Shaping a minibinder against a Clp ATPase C-terminal domain-containing protein

The target is a bacterial Clp ATPase C-terminal domain-containing protein, or possibly one domain of it: MELSALTVEDYKRILTQPEHAITKQYAALLKTDNILLQFTDDALTAIAQYAYQANETSENIGARRLHTIMENLLEDISFNAGGDYPLTKVEVDEAYVREHVSKAYKDEDLQRFIL

The starting design is a minibinder of 70 residues: GKSIDEMTADELLEEMGRKFRPIPRLERRYKALLKFLEKMKDDEHAPLYVETYGRLMLRRYERIQARKNQ

Predicted complex (target, then binder):
Amino acid sequence: MELSALTVEDYKRILTQPEHAITKQYAALLKTDNILLQFTDDALTAIAQYAYQANETSENIGARRLHTIMENLLEDISFNAGGDYPLTKVEVDEAYVREHVSKAYKDEDLQRFIL
Amino acid sequence: GKSIDEMTADELLEEMGRKFRPIPRLERRYKALLKFLEKMKDDEHAPLYVETYGRLMLRRYERIQARKNQ
């Protein structure tokens, strides 16, 4: 029996499945901060592509990767918007994902290569 | 103390409950997180949301406190 890594499409399903979508749950949490969080389809694909690089075979571990990516994406949003101010719309597009996730992975890779 | 990055979901909840109580805006967010968790009680990934959102909120708290201390 061959164990295979989660695919990019598997990660996209985990992100967007109607009943348990990670993006919808984070949007619900951020709505309490007066942030309307939205993701473009190319952003979702980019998030899934970054998660895919970890070669995970378990949905539990793959979901953990997605939450780590989400933390990196949301850090600047949570520091710079929200509160008692008017509702703020924030759209995460592909360029935003690449900027925030690539920086985080580069720092992690450097830590792994330093002996 | 234990750094925010090293805290478990339960430790983050305890820290938020203690630190956010005197700050009405943060207390509302903490209570909203507790409501979210009750909705998600059967979801095995609920702790991951607490870890992510809790770290974000505690880092915001620390930034606010640092400005007050100048």
């Amino acid at each position: 029996m061959e164990l295979s890594a989660l695919t990019v499409e598997d990660y996209k399903r985990i992100l967007t499945q109607p009943e348990h979508a990670i993006t919808k749950q984070y949007a619900a949490l951020l709505k309490t901060d007066n942030i309307l969080l939205q993701f473009t389809d190319d952003a979702l694909t980019a998030i899934a592509q970054y998660a895919y690089q970890a070669n995970e075979t378990s949905e539990n571990i793959g979901a953990r990767r997605l939450h780590t990516i989400m933390e990196n994406l949301l850090e600047d949003i949570s520091f710079n918007a929200g509160g008692d101010y008017p509702l703020t719309k924030v759209e995460v597009d592909e360029a935003y994902v690449r900027e925030h996730v690539s920086k985080a992975y580069k720092d992690e890779d450097l830590q792994r290569f330093i002996l | 103390g234990k750094s925010i990055d090293e805290m478990t979901a339960d430790e983050l909840l305890e820290e938020m409950g203690r630190k956010f109580r005197p700050i009405p805006r943060l207390e509302r967010r903490y209570k909203a997180l507790l409501k979210f968790l009750e909705k998600m009680k059967d979801d095995e990934h609920a702790p991951l949301y607490v870890e992510t959102y809790g770290r974000l909120m505690l880092r915001r708290y620390e930034r606010i406190q640092a400005r007050k201390n100048q």

The site is mostly helical. One stretch of the target presents Q25, Y26, L29, L30, T32 and D33, and another presents R64, H67, E71, L74, E75, S78 and F79. Target loops add H20 and the run from A81 to D84. The binder meets this mix of nonpolar, polar and charged side chains with its second and third helices.

Every structure and binding outcome here is predicted rather than measured. Each design is made by editing the baseline, meaning the best binder so far, and is judged against it.

The first design is T52→V + Y53→L, in helix 3. Binder T52 hydrogen-bonds to target Y26 and touches target E71, while binder Y53 lies against target L29 and hydrogen-bonds to target D33. For predicted binding, the pair is strongly detrimental. V52 meets target Y26, H67 and E71, and L53 meets target Y26 and L29, but the D33 bond is gone and the binder shifts, losing contacts at its M40 and H45. This design alone cannot tell us which edit is responsible.

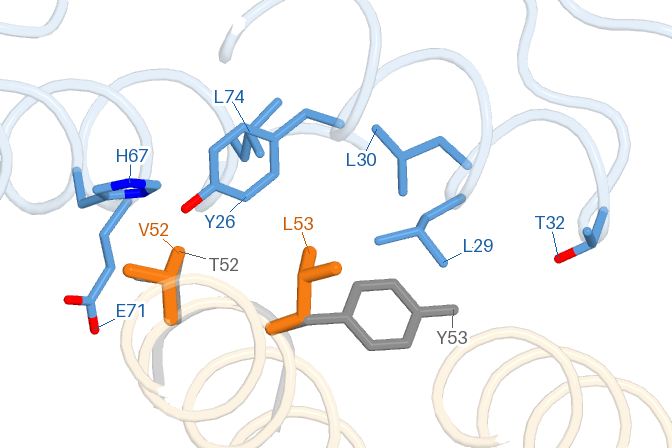
T52→V and Y53→L near target Y26, L29, H67 and E71, with old side chains gray, new ones orange and target residues blue. Dashes in these pictures mark polar contacts in a single prediction; the text goes by what most predictions agree on, which may be fewer bonds.

Next comes F36→K, in helix 2, where the phenylalanine rests against target Q25 and L29. When it is introduced into the baseline, predicted binding declines sharply. The binder can no longer be placed reliably on the target. The likely reason is that a flexible, charged lysine is a poor substitute for a ring covering the nonpolar side chain of target L29.

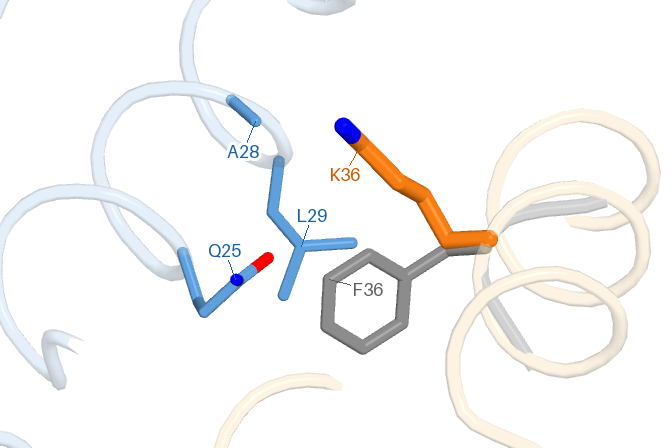
F36→K overlaid on the baseline pose, beside target Q25, A28 and L29.

R29→N + R55→E replaces two arginines. Binder R29 forms a salt bridge with target D33, and binder R55 forms one with target E71. Against the baseline, the pair is predicted to make a much poorer binder, with no dependable bound structure. Asparagine lacks the positive charge and glutamate would face another acid, so lost charge pairing is a plausible cause, though the share of each edit is unknown.

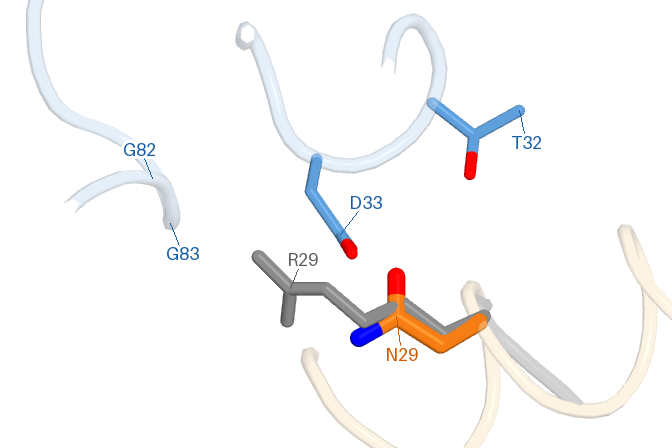
R29→N overlaid on the baseline pose, with target T32, D33, G82 and G83.

E44→H changes a binder loop residue that only grazes target N60. For modelled binding, the edit is detrimental. The histidine is just as marginal a contact. Its neighbor, binder H45, trades target N60 for H20, and binder Y49 and L56 pick up target I22 and E71, respectively. These rearrangements do not explain the decline.

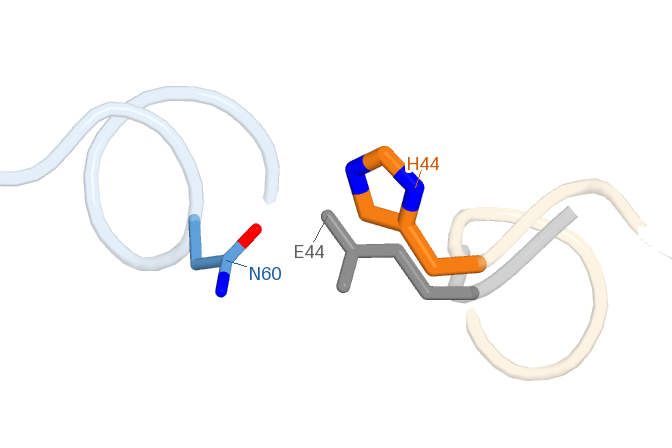
E44→H beside target N60.

Now consider E44→D + L48→A + Y53→I. Besides the loop glutamate, this changes binder L48, which sits against target R64 and H67, and binder Y53, the partner of target L29 and D33. With these edits in the baseline, computed binding falls steeply, and the binder's position becomes uncertain. Shortening the leucine and removing the aromatic ring probably leave helix 3 poorly fitted, but the three effects cannot be separated.

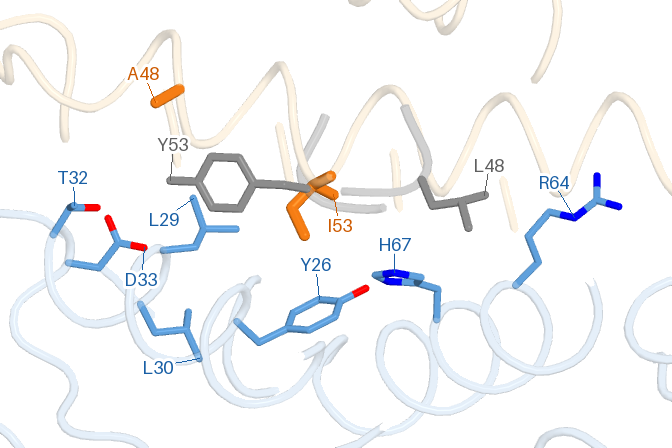
L48→A and Y53→I with target Y26, L29, D33, R64 and H67.

E44→A cuts the loop side chain near target N60 down to a methyl group. The prediction is a poorer binder than the baseline. Alanine makes no lasting contact. Binder R63 gains a salt bridge to target E75, but binder H45 leaves target N60, binder Y49 leaves target L29, and binder Y53 loses its bond to target D33. The cost may therefore be indirect, arising from how helix 3 is seated.

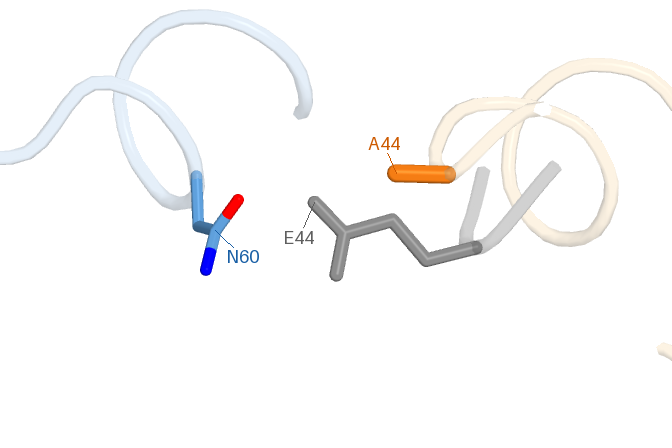
E44→A beside target N60.

E44→P puts proline at the same position, on the fringe of target N60. For predicted binding, this edit is neutral, and the baseline keeps its glutamate. Proline has no persistent contact either, and binder H45 again lets go of target N60. The negative charge thus seems dispensable. Loop shape may matter more, although the contacts do not establish why proline is tolerated when histidine and alanine are not.

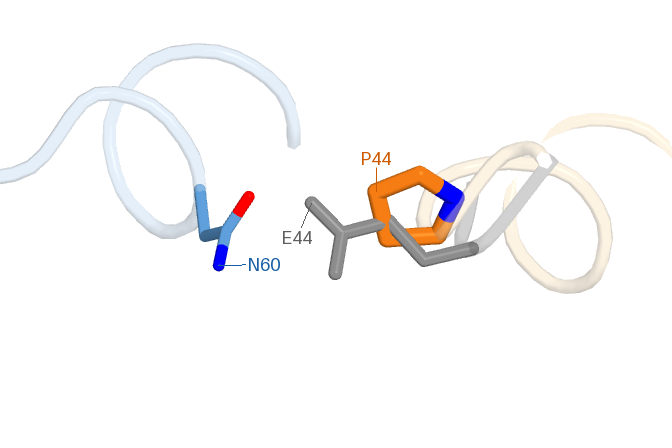
E44→P beside target N60.

Y49→T + R59→M + R60→I spans helix 3. Binder Y49 nestles among target Q25, Y26, L29 and H67. Binder R59 pairs with target E71 and touches target F79, and binder R60 skims the region from target S78 to G83. When these edits enter the baseline, predicted binding declines greatly. In a shifted pose, T49 hydrogen-bonds to target Q25 and touches target Y26, M59 meets target E75, and I60 meets target S78 and F79. The new contacts apparently cannot make up for the tyrosine's broad coverage and the lost salt bridge.

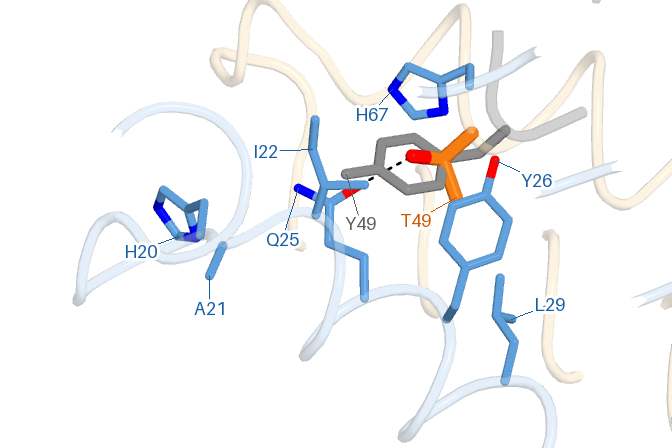
Y49→T among target I22, Q25, Y26, L29 and H67.

In E44→D + R55→Q + R60→N, the firmest existing contact is the salt bridge from binder R55 to target E71, as the other two residues only brush the target. Against the baseline, the set is predicted to give a poorer binder. Binder N60 now hydrogen-bonds to target S78 and touches target F79, but D44 has no stable partner and Q55 scarcely reaches target E71. Loss of the salt bridge is a reasonable suspect, though it is not tested alone.

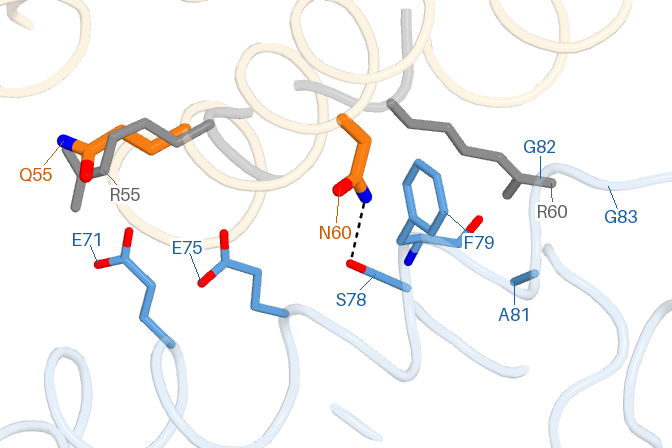
R55→Q and R60→N with target E71, E75, S78 and F79.

L48→V + R59→Y + R63→Y alters the leucine beside target R64 and H67, along with two arginines that lean on target F79, of which R59 also pairs with target E71. For computed binding, the combination is highly detrimental. No trustworthy arrangement of the complex emerges. Valine has less reach, and tyrosines cannot supply positive charge to this acidic helix, so either change could contribute.

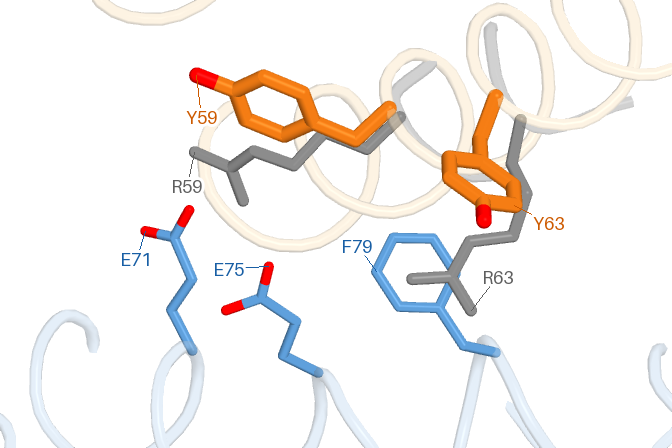
R59→Y and R63→Y overlaid on the baseline pose, with target E71, E75 and F79.

R29→E + R55→E + L56→G changes the arginines paired with target D33 and E71, plus the leucine lying against target L74 and E75. Once these are introduced, predicted binding drops far below the baseline, and the binder finds no clear placement. Both attractions would become repulsions, and glycine removes a nonpolar side chain while tending to destabilize helices. Any of these could be the cause.

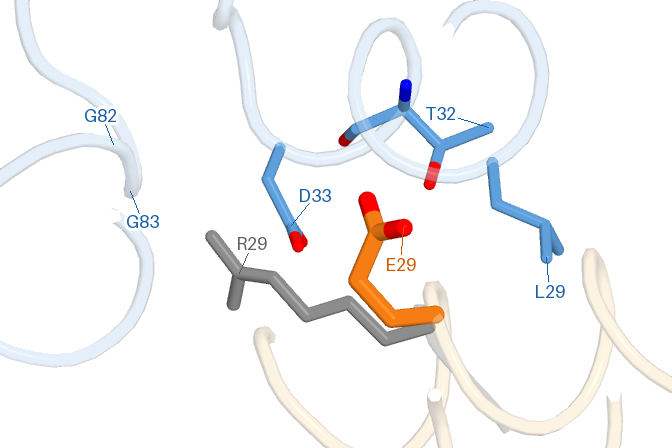
R29→E overlaid on the baseline pose, near target L29, T32 and D33.

R29→E + Y53→F + R60→M edits both binder partners of target D33, the salt-bridging R29 and the hydrogen-bonding Y53, together with the arginine near target F79. The result is predicted to be a far poorer binder than the baseline. Its pose is too uncertain for contacts to be read. Target D33 would lose both partners and face an acid, a likely but unproven explanation.

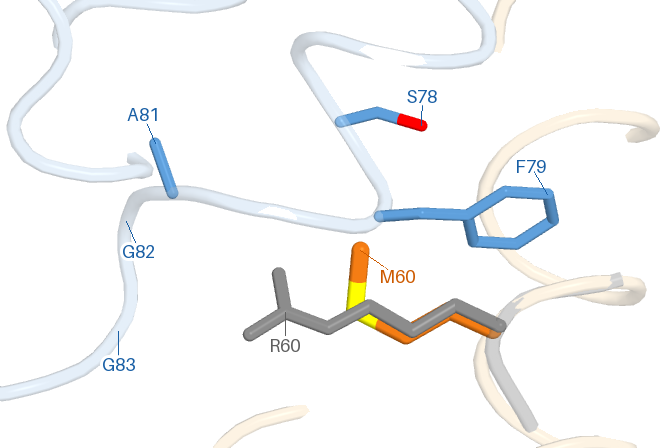
R60→M overlaid on the baseline pose, with target S78, F79 and A81.

T52→V is now made alone, at the threonine that hydrogen-bonds to target Y26 and touches target E71. For predicted binding, the edit is beneficial, and this design becomes the baseline. Valine gives up the hydrogen bond, stays against target Y26 and E71, and adds target H67. It has nearly the shape of threonine, with a methyl in place of the hydroxyl, so this spot seems to prefer nonpolar contact. The result also points to Y53→L, alone or in combination, as the liability in the first design.

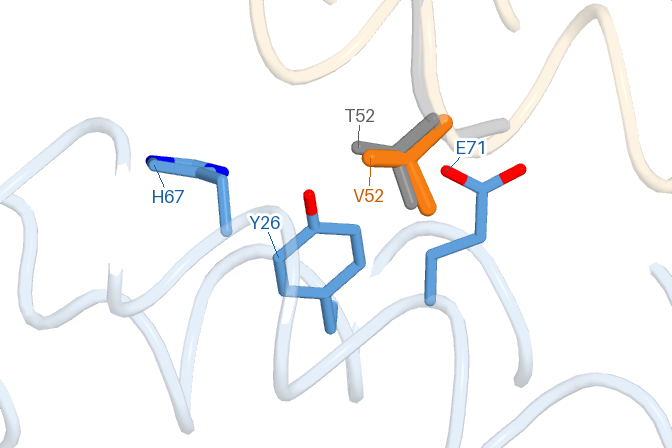
T52→V with target Y26, H67 and E71.

M40→N + M57→Q + R60→K is built on the V52 baseline. Here binder M40 touches target H20 and Q25, binder M57 just reaches target D33, and binder R60 lies on target F79 and hydrogen-bonds to the backbone of target A81. When the edits are introduced, predicted binding improves, and all three are carried forward. N40 hydrogen-bonds to target H20 and Q25, and Q57 to target D33. K60 forms a salt bridge with target D33, bonds to the backbone of target S78 and A81, and keeps touching target F79. Binder Y53 also gains contact with target L30. Better matching of polar groups probably underlies the gain, but no single edit can claim it.

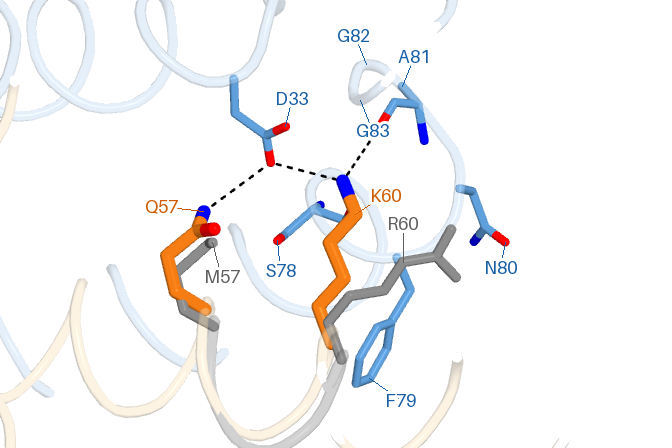
M57→Q and R60→K with target D33, S78, F79 and A81.

A46→L + Y53→F follows, in helix 3. Binder A46 has no regular partner on the target. Binder Y53 now rests on target L29 and L30, and hydrogen-bonds to target T32 and the L29 backbone. Against the baseline, the pair is predicted to make a better binder, and both edits are kept. F53 retains the two target leucines without the hydrogen bonds, suggesting that the ring matters more than the hydroxyl. L46 still makes no lasting contact, though it might act within the binder. The contacts alone do not account for the improvement.

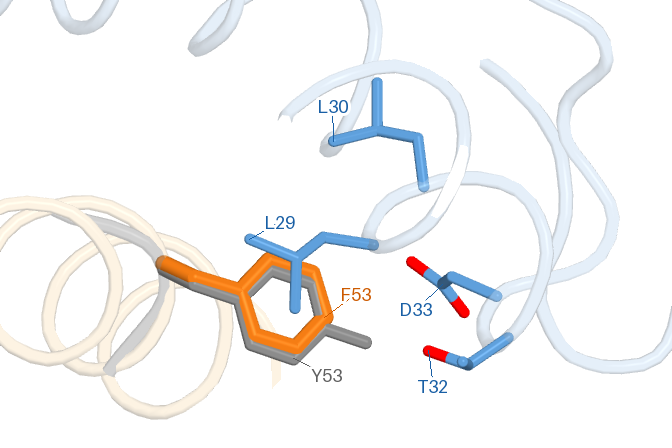
Y53→F with target L29, L30, T32 and D33.

R25→Y + F53→Q + Q57→Y changes an arginine that forms a salt bridge with target D84, the ring on target L29 and L30, and the glutamine bonded to target D33. For predicted binding, the set is severely detrimental, so the baseline stands. No reliable pose is found. A polar amide is probably ill suited to the leucine patch, and the two tyrosines may disrupt the pairings with the target's aspartates.

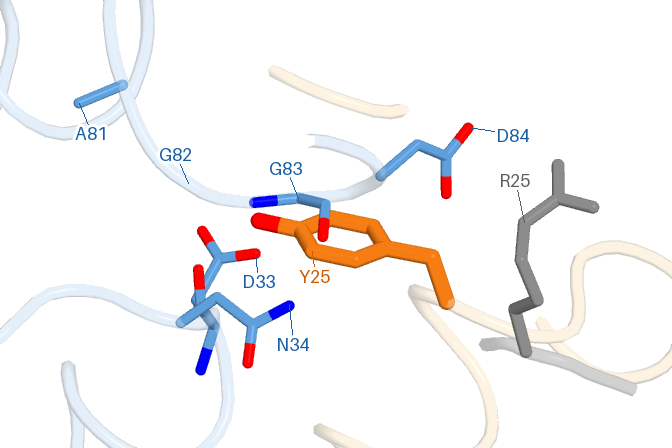
R25→Y overlaid on the baseline pose, near target D33, G82, G83 and D84.

The best design overall carries M40→N + A46→L + T52→V + Y53→F + M57→Q + R60→K. It is predicted to bind far better than the start, and its interface is modelled with confidence.

Its sequence is: GKSIDEMTADELLEEMGRKFRPIPRLERRYKALLKFLEKNKDDEHLPLYVEVFGRLQLRKYERIQARKNQ

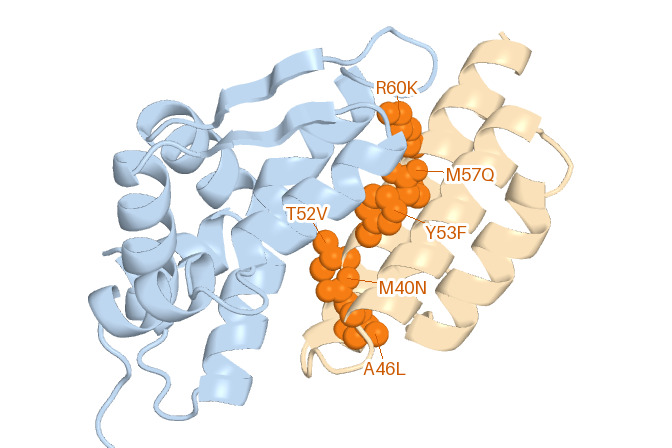
The whole final complex, with the target pale blue, the binder pale orange and side chains that differ from the start as orange spheres.

What does this target want from a binder? At the center, the predictions favor nonpolar cover for target Y26, L29, L30 and H67: aromatic rings at binder positions 36, 49 and 53, a valine at 52, and flanking leucines at 48 and 56. Single edits support the choices at 36 and 52, while the others rest on contacts and combined edits.

Around that center, the predictions favor positive charge facing the target's acids. Binder R25 pairs with target D84, binder R29 and K60 with target D33, and binder R55 and R59 with the patch formed by target E71 and E75. Amides at binder positions 40 and 57 add hydrogen bonds to target Q25 and D33, respectively.

The changes to avoid, by the same predictions, are lysine at binder position 36 and combinations that remove the central rings, shrink the flanking leucines, or neutralize or reverse the salt-bridging arginines. Binder loop position 44 hardly meets the target, yet it fares better as glutamate or proline than as histidine or alanine, so even a residue at the edge of the interface needs care.